# Mutating a nanobody against ribosomal protein bL12

The target is large ribosomal subunit protein bL12 from Vesicomyosocius okutanii subsp. Calyptogena okutanii.

Target sequence: MAKLTNEDILNAIADMSVIDVVELVSAMEEKFGVSATAVTPVAVVADVDNTVVEKDEFDIMLTSFGEKKVAVIKAVRSITGLGLKESKDMVESAPVVIKESASKIEAEDIERQLKEVGASVELK

Starting nanobody, numbered sequentially along the chain: QVQLVESGGGLVQAGGSLRLSCAASESLSNFLQVGWFRQAPGPEREFVATILLRKDDEYYRNSVKGRFTISRDNAKNTVYLQMNNMKPEDTAVYYCAAIEKDDGGDYYIFSYWGQGTQVTVSS

This is the structural model for those sequences.
């Protein structure tokens, strides 16, 4: 009554090529009805780039309203909730710091919206 | 209440120089930004020069670059505009304006304005 030991299995696998191992894995998937990839960890590529504290607070500078002043005023009103007069005053005063200490996500969102309507923006 | 007082305006011949002063009633450390604007005969006020007081970043209207210089003196709570090689098109009322750090909102505008000083450039 011969049972395969773990050592017998290891010896057989040690003699196999990479291609043979790949085929064995495929056969196991078919036999067991599962994907072997279901058990792979998320291989965190372990390059922990502790890119550290990227600056996480930004001052938002409207540097120019460009060619579409009215569109920029409307975008500023939408972004800031300021009234029409205050929004117009802000846009006409460029270059102007419009917000201090915004989060990266907020600052990039505001930058994108203003650039989309033709304004120039800097994050500082 | 913050007050800004401009001085140094007047009549100058083309090619001449003037220095404008903007004296603040508070320390300049209370401001994010101080700028100079001008209003020529006609309807629109236009940007001239501005300084971001935390990092001393300076911005200029293209037509004045190389001729005008903004600077500050923290001890005197004063921002200056040195205007060299002046041209008749520089004739305007010049205004100083400021953004205070605790302006009462999440978004900043120029909330404090001086009374203006007349600058006239004769040809």
């Amino acid at each position: 009554m011969a049972k395969l030991t773990n050592e017998d299995i290891l010896n057989a696998i040690a003699d196999m090529s990479v291609i043979d191992v790949v085929e064995l894995v495929s056969a196991m998937e078919e036999k067991f009805g599962v994907s072997a990839t279901a058990v792979t960890p998320v291989a965190v590529v372990a390059d922990v780039d502790n890119t550290v504290v990227e600056k996480d607070e930004f001052d938002i500078m409207l540097t120019s309203f460009g060619e579409k002043k009215v569109a920029v005023i409307k975008a500023v009103r939408s972004i800031t909730g300021l009234g029409l007069k205050e929004s117009k005053d802000m846009v006409e005063s460029a270059p102007v710091v419009i917000k201090e200490s915004a989060s990266k996500i907020e600052a990039e969102d505001i930058e994108r919206q203003l650039k989309e309507v033709g304004a120039s923006v800097e994050l500082k | 209440q913050v007050q800004l007082v401009e001085s140094g305006g007047g009549l100058v011949q083309a090619g001449g120089s003037l220095r404008l002063s903007c004296a603040a009633s508070e320390s300049l450390s209370n401001f994010l930004q101080v700028g100079w604007f001008r209003q020529a005969p006609g309807p629109e006020r236009e940007f001239v020069a501005t300084i971001l007081l935390r990092k001393d970043d300076e911005y200029y209207r293209n037509s004045v670059k190389g001729r005008f210089t903004i600077s500050r003196d923290n001890a005197k709570n004063t921002v200056y505009l040195q205007m060299n090689n002046m041209k008749p098109e520089d004739t305007a009322v010049y205004y100083c304006a400021a953004i205070e750090k605790d302006d009462g909102g999440d978004y900043y505008i120029f909330s404090y304005w001086g009374q203006g000083t007349q600058v006239t450039v004769s040809s």

All structures and changes in binding here come from computation, not measurement.

## Y108→H/F110→K

Mutating these two CDR3 aromatics reduces predicted binding. In the parent, initially the starting nanobody, Y108 makes a backbone hydrogen bond with target I98 and packs against I98, K99 and E100, while F110 rests on target S93 and V96. H108 only grazes target L82, and K110 finds no stable partner. New contacts elsewhere, including a salt bridge from binder K55 to target D59, apparently cannot compensate.

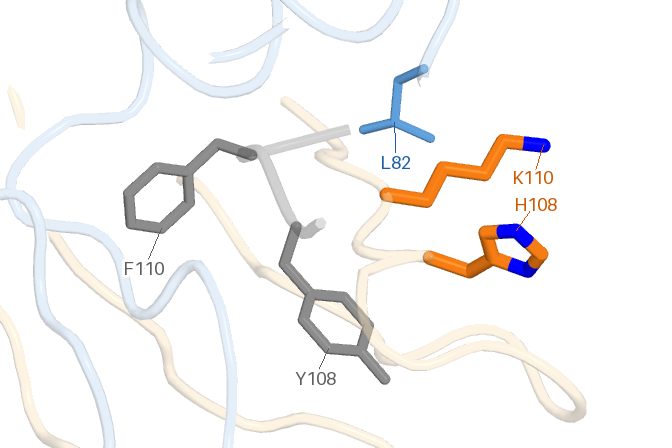
Y108→H/F110→K near target L82, with the parent overlaid on the mutant's pose; old side chains are gray, new ones orange and target residues blue. Here and below, any dashes link polar atoms that lie close in one sampled model; the discussion ignores those that don't recur across predictions.

## E100→Y/Y107→F

Predicted binding is reduced with this CDR3 pair. Binder position 100 has no lasting contact before or after. F107 keeps the tyrosine's packing on target T80 and K99 and adds I110. Nearby, however, binder Y108 loses target K99 and binder F110 loses target V96, so a local gain may come at the neighbors' expense.

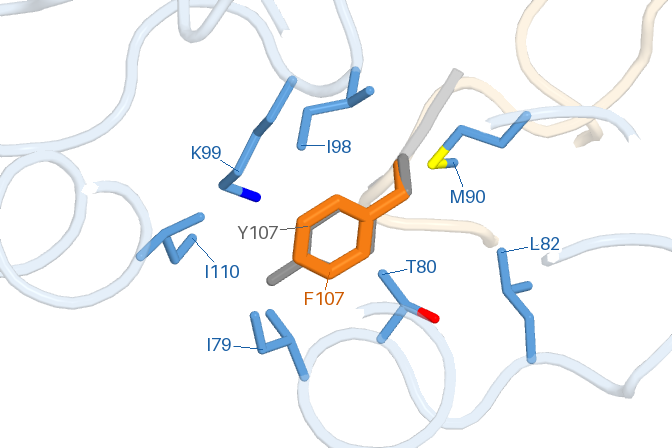
Y107→F among target I79, T80, L82, M90, I98, K99 and I110.

## L32→R/I109→L

This mutant also shows reduced predicted binding. In CDR1, L32 packs on target V97 and E100. Arginine gives up V97 and forms a salt bridge with E100, but binder R54 loses its own bridge to that residue, so the charge pair is merely exchanged. In CDR3, L109 retains target M90 and adds E86.

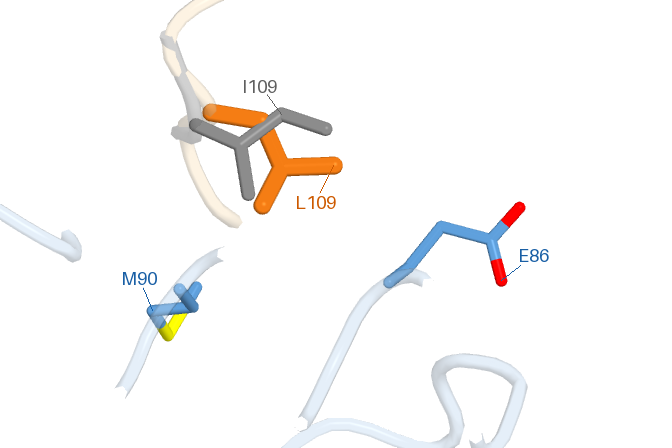
I109→L beside target E86 and M90.

## L32→F/Y108→S

Together, these mutations reduce predicted binding. F32 keeps target V97 and E100 and reaches D59. S108 preserves the backbone bond to target I98 but loses the tyrosine's packing, a plausible cost. Framework E44 also approaches the like-charged target E92.

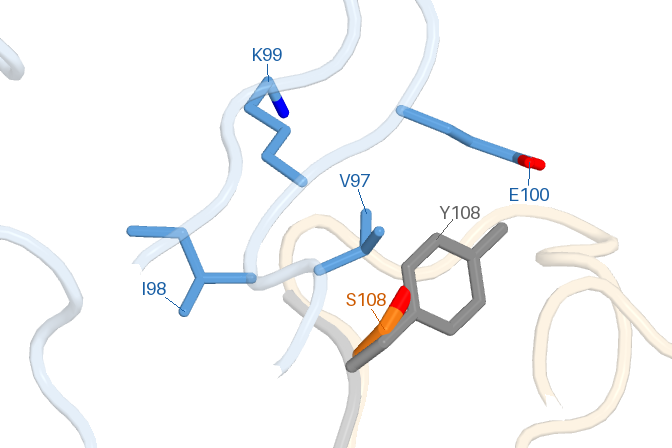
Y108→S alongside target V97, I98, K99 and E100.

## Q33→F

This single CDR1 mutation greatly reduces predicted binding, and no reliable pose emerges. The parent's Q33 hydrogen-bonds to the target backbone at P95 and V97 and packs on V96 and V97. Phenylalanine is bulkier and its side chain cannot make those bonds, which probably removes an anchor.

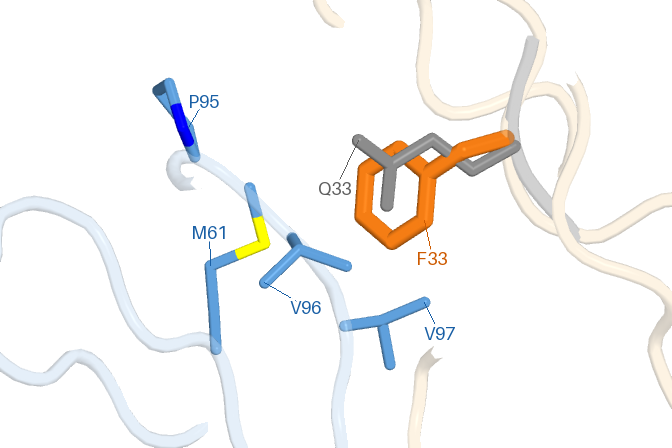
Q33→F overlaid on the parent's pose, near target M61, P95, V96 and V97.

## Y108→W/I109→L

Predicted binding is sharply reduced, and the mutant cannot be placed with confidence. The parent's Y108 and I109 lie against target I98–E100 and M90, respectively. L109 was accommodated in an earlier mutant, so suspicion falls on the larger tryptophan, though neither mutation is tested alone.

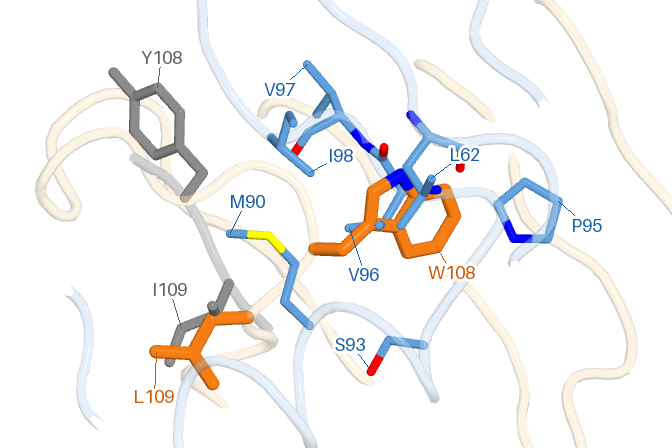
Y108→W/I109→L overlaid on the parent's pose, with target M90, S93 and P95–I98.

## L32→F/Y108→R

Here predicted binding is essentially unchanged, and the parent stays. F32 covers target V97 and E100 as leucine does. R108 loses the backbone bond and only brushes target M90, V97 and I98, while binder I109 picks up target E86. The contacts do not explain why this loss is tolerated.

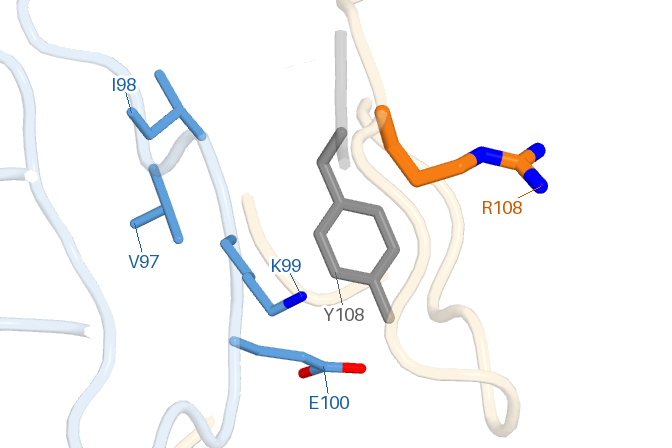
Y108→R near target V97, I98, K99 and E100.

## D57→E

Lengthening this CDR2 side chain by one carbon greatly reduces predicted binding and leaves the pose uncertain. D57 forms a salt bridge with K124, the target's last residue. Glutamate carries the same charge, so the site seems to depend on aspartate's reach or its effect on loop shape.

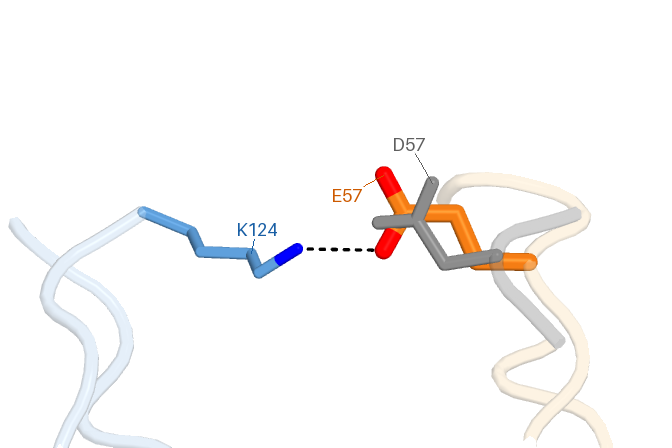
D57→E with target K124.

## L32→S/Y108→Q

With two polar replacements, predicted binding is reduced. S32 loses target V97 and makes only glancing contact with E100. Q108 keeps the backbone bond and packs on target I98 and E100, but lets go of K99. Thinner packing at both positions is a likely cause.

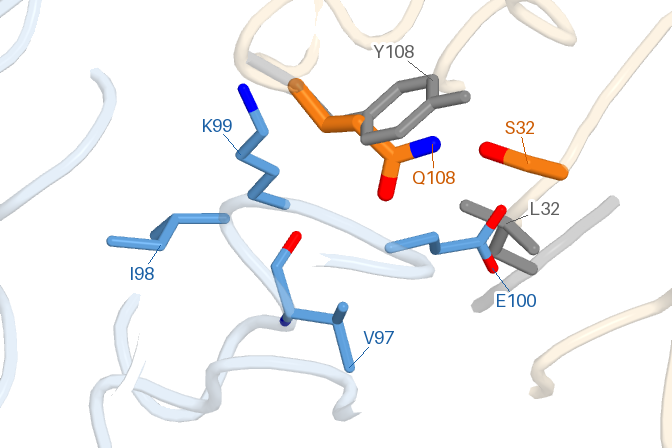
L32→S/Y108→Q around target V97, I98, K99 and E100.

## L32→I/Y107→V

This combination reduces predicted binding. I32 holds the same target partners as leucine, V97 and E100. V107, however, leaves target T80 and K99 for L82. Binder Y108 loses its backbone bond, and binder F37 and I109 lose target S93 and M90. The ring at 107 may help seat the whole loop.

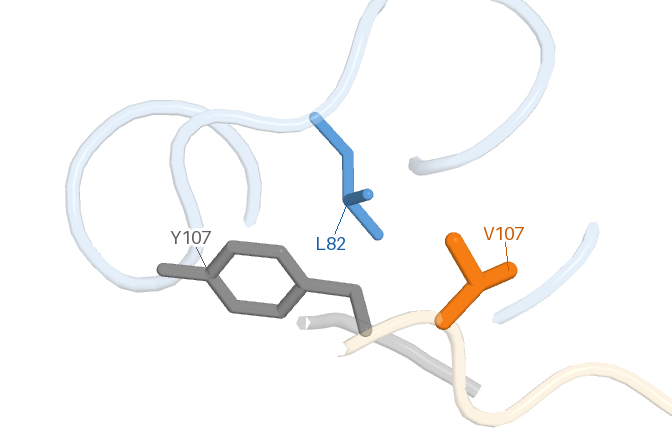
Y107→V near target L82, with the parent overlaid on the mutant's pose.

## K101→R/I109→Y

These CDR3 mutations improve predicted binding, and the mutant becomes the parent. K101 had no stable contact, whereas R101 forms a salt bridge with target E100. Y109 extends isoleucine's packing on target M90 to L82 and E86, as suits a broad ring on a partly hydrophobic surface. Framework E44 gains a bridge to target K69, though it also nears target E92. Either mutation, or both, could be responsible.

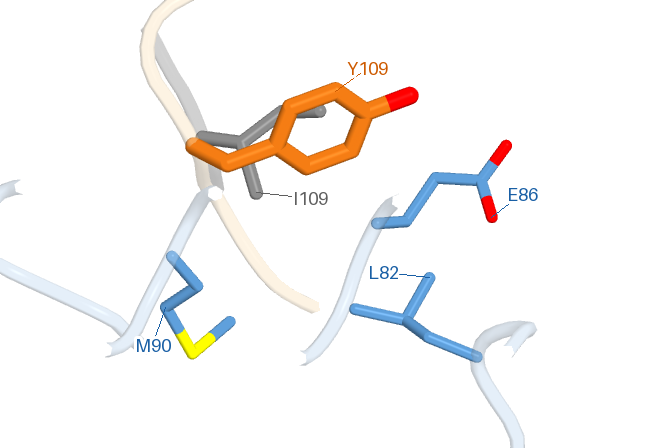
I109→Y against target L82, E86 and M90.

## L32→F

Alone on the new parent, this mutation greatly reduces predicted binding. Both side chains pack on target V97 and E100, so the contacts offer no explanation. F32 also appeared in the neutral L32→F/Y108→R mutant, suggesting that its effect depends on the surrounding sequence.

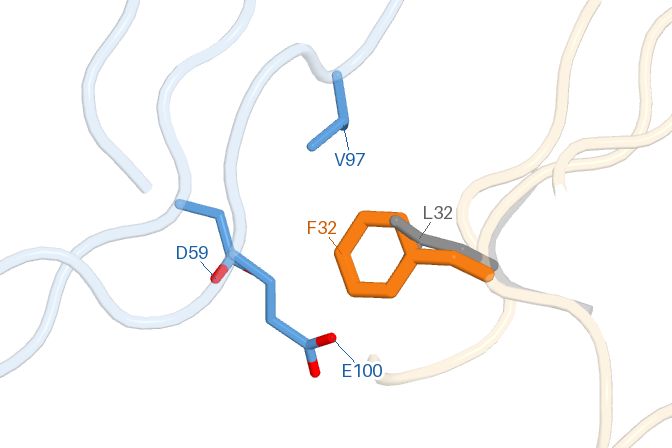
L32→F beside target D59, V97 and E100.

## K55→Y

Predicted binding is improved by this CDR2 mutation, which is carried forward. The binder's K55 sat close to the target's own K55, pairing two positive charges. Tyrosine removes that pairing, hydrogen-bonds to target D59 and packs on D59 and K124. Relieved repulsion and added contact probably both contribute.

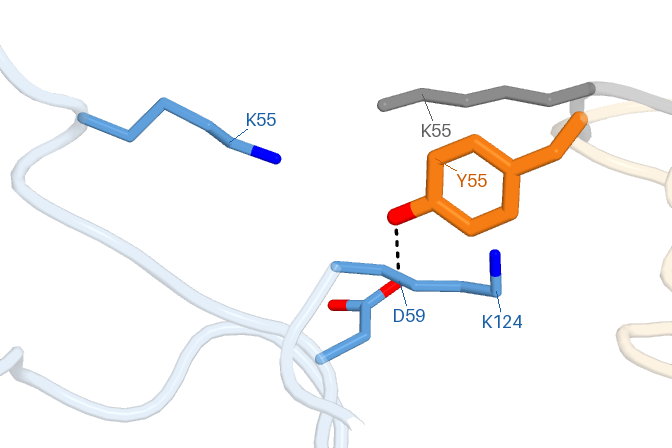
Binder K55→Y with target K55, D59 and K124.

## L52→Y/F110→D

This pair leaves predicted binding greatly reduced. In CDR2, Y52 keeps leucine's packing on target M61, V97 and K124 and hydrogen-bonds to D59, but binder Y55 loses its bond to that same aspartate. D110 abandons target S93 and V96, where a charge is a poor substitute for a hydrophobic ring. Binder Y108's backbone bond and binder E44's salt bridge disappear too.

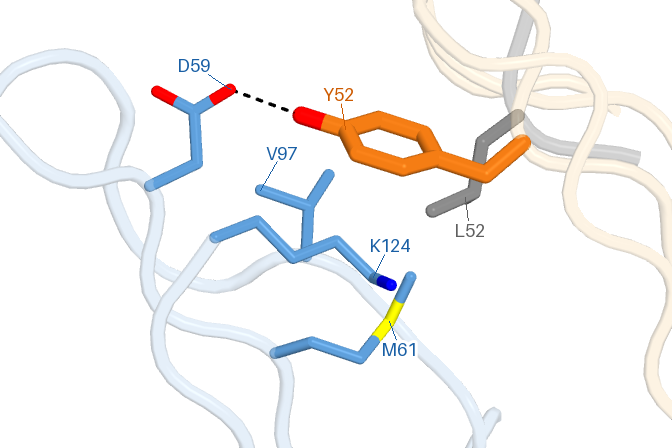
L52→Y among target D59, M61, V97 and K124.

## Q33→L/L52→V

Predicted binding is strongly reduced, with no dependable pose. L33 cannot make glutamine's side-chain hydrogen bonds to the target backbone, and the shorter V52 may fall short of target M61, V97 and K124. The result echoes Q33→F, although valine could share the blame.

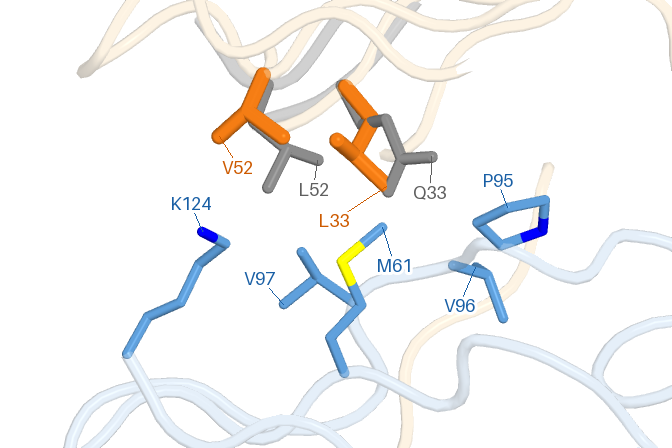
Q33→L/L52→V overlaid on the parent's pose, with target M61, P95–V97 and K124.

## L32→I/G105→R

These mutations improve predicted binding, and both are kept. In the current parent, L32 packs only on target E100, and I32 regains V97. In CDR3, R105 has no stable contact, but glycine's backbone bond to target K99 passes to binder D106. Better packing or an altered loop could explain the gain. I32 also appeared in a mutant that fared worse, so it is no guarantee by itself.

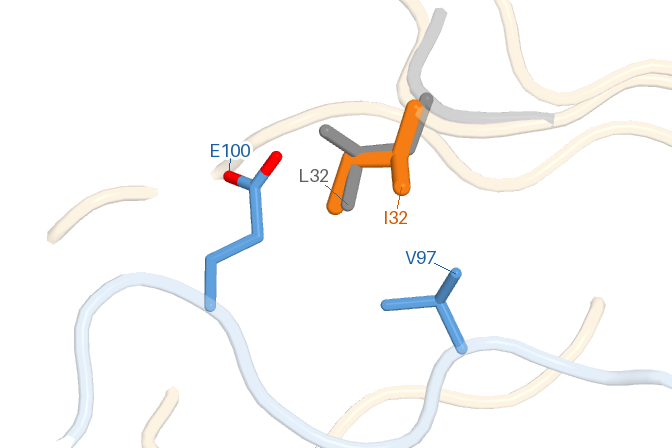
L32→I against target V97 and E100.

## The final design

The last mutant is the best overall, carrying L32→I/K55→Y/K101→R/G105→R/I109→Y. Its predicted binding is greatly improved over the start, and its modelled interface is confident.

Final sequence: QVQLVESGGGLVQAGGSLRLSCAASESLSNFIQVGWFRQAPGPEREFVATILLRYDDEYYRNSVKGRFTISRDNAKNTVYLQMNNMKPEDTAVYYCAAIERDDGRDYYYFSYWGQGTQVTVSS

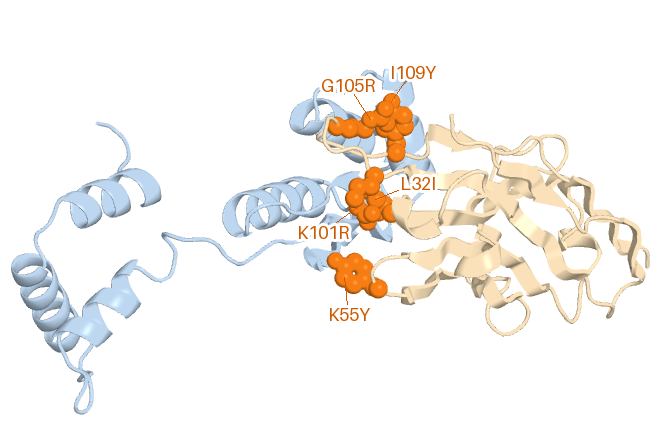
The final complex, with the target pale blue, the binder pale orange and side chains that differ from the start as orange spheres.

## What this target wants

The predictions favor a binder that grips target P95–E100 through both backbone bonds and packing. Binder Q33 supplies polar bonds to that backbone, Y108 pairs with target I98, and a medium-sized aliphatic residue at binder position 32 covers target V97. Framework F37 and F47 support them on target S93 and P95.

In CDR3, the predictions favor aromatics from 107 to 110, spread over target T80, L82, E86, M90, V96, I98 and K99. Binder R54 and R101 supply positive charge for target E100. In CDR2, the preferred set is L52 and Y59 on target M61, a neutral, hydrogen-bonding Y55 at target D59, and the short acid D57 at target K124.

The same predictions argue against hydrophobic replacements for binder Q33, glutamate at 57, lysine at 55 and, in the improved background, phenylalanine at 32. Small residues at 107 or 108, tryptophan at 108 and charges at 110 also look unfavorable, though these were tested only in pairs. Finally, a new bond to target D59 or E100 may gain nothing if another binder residue must give up its own.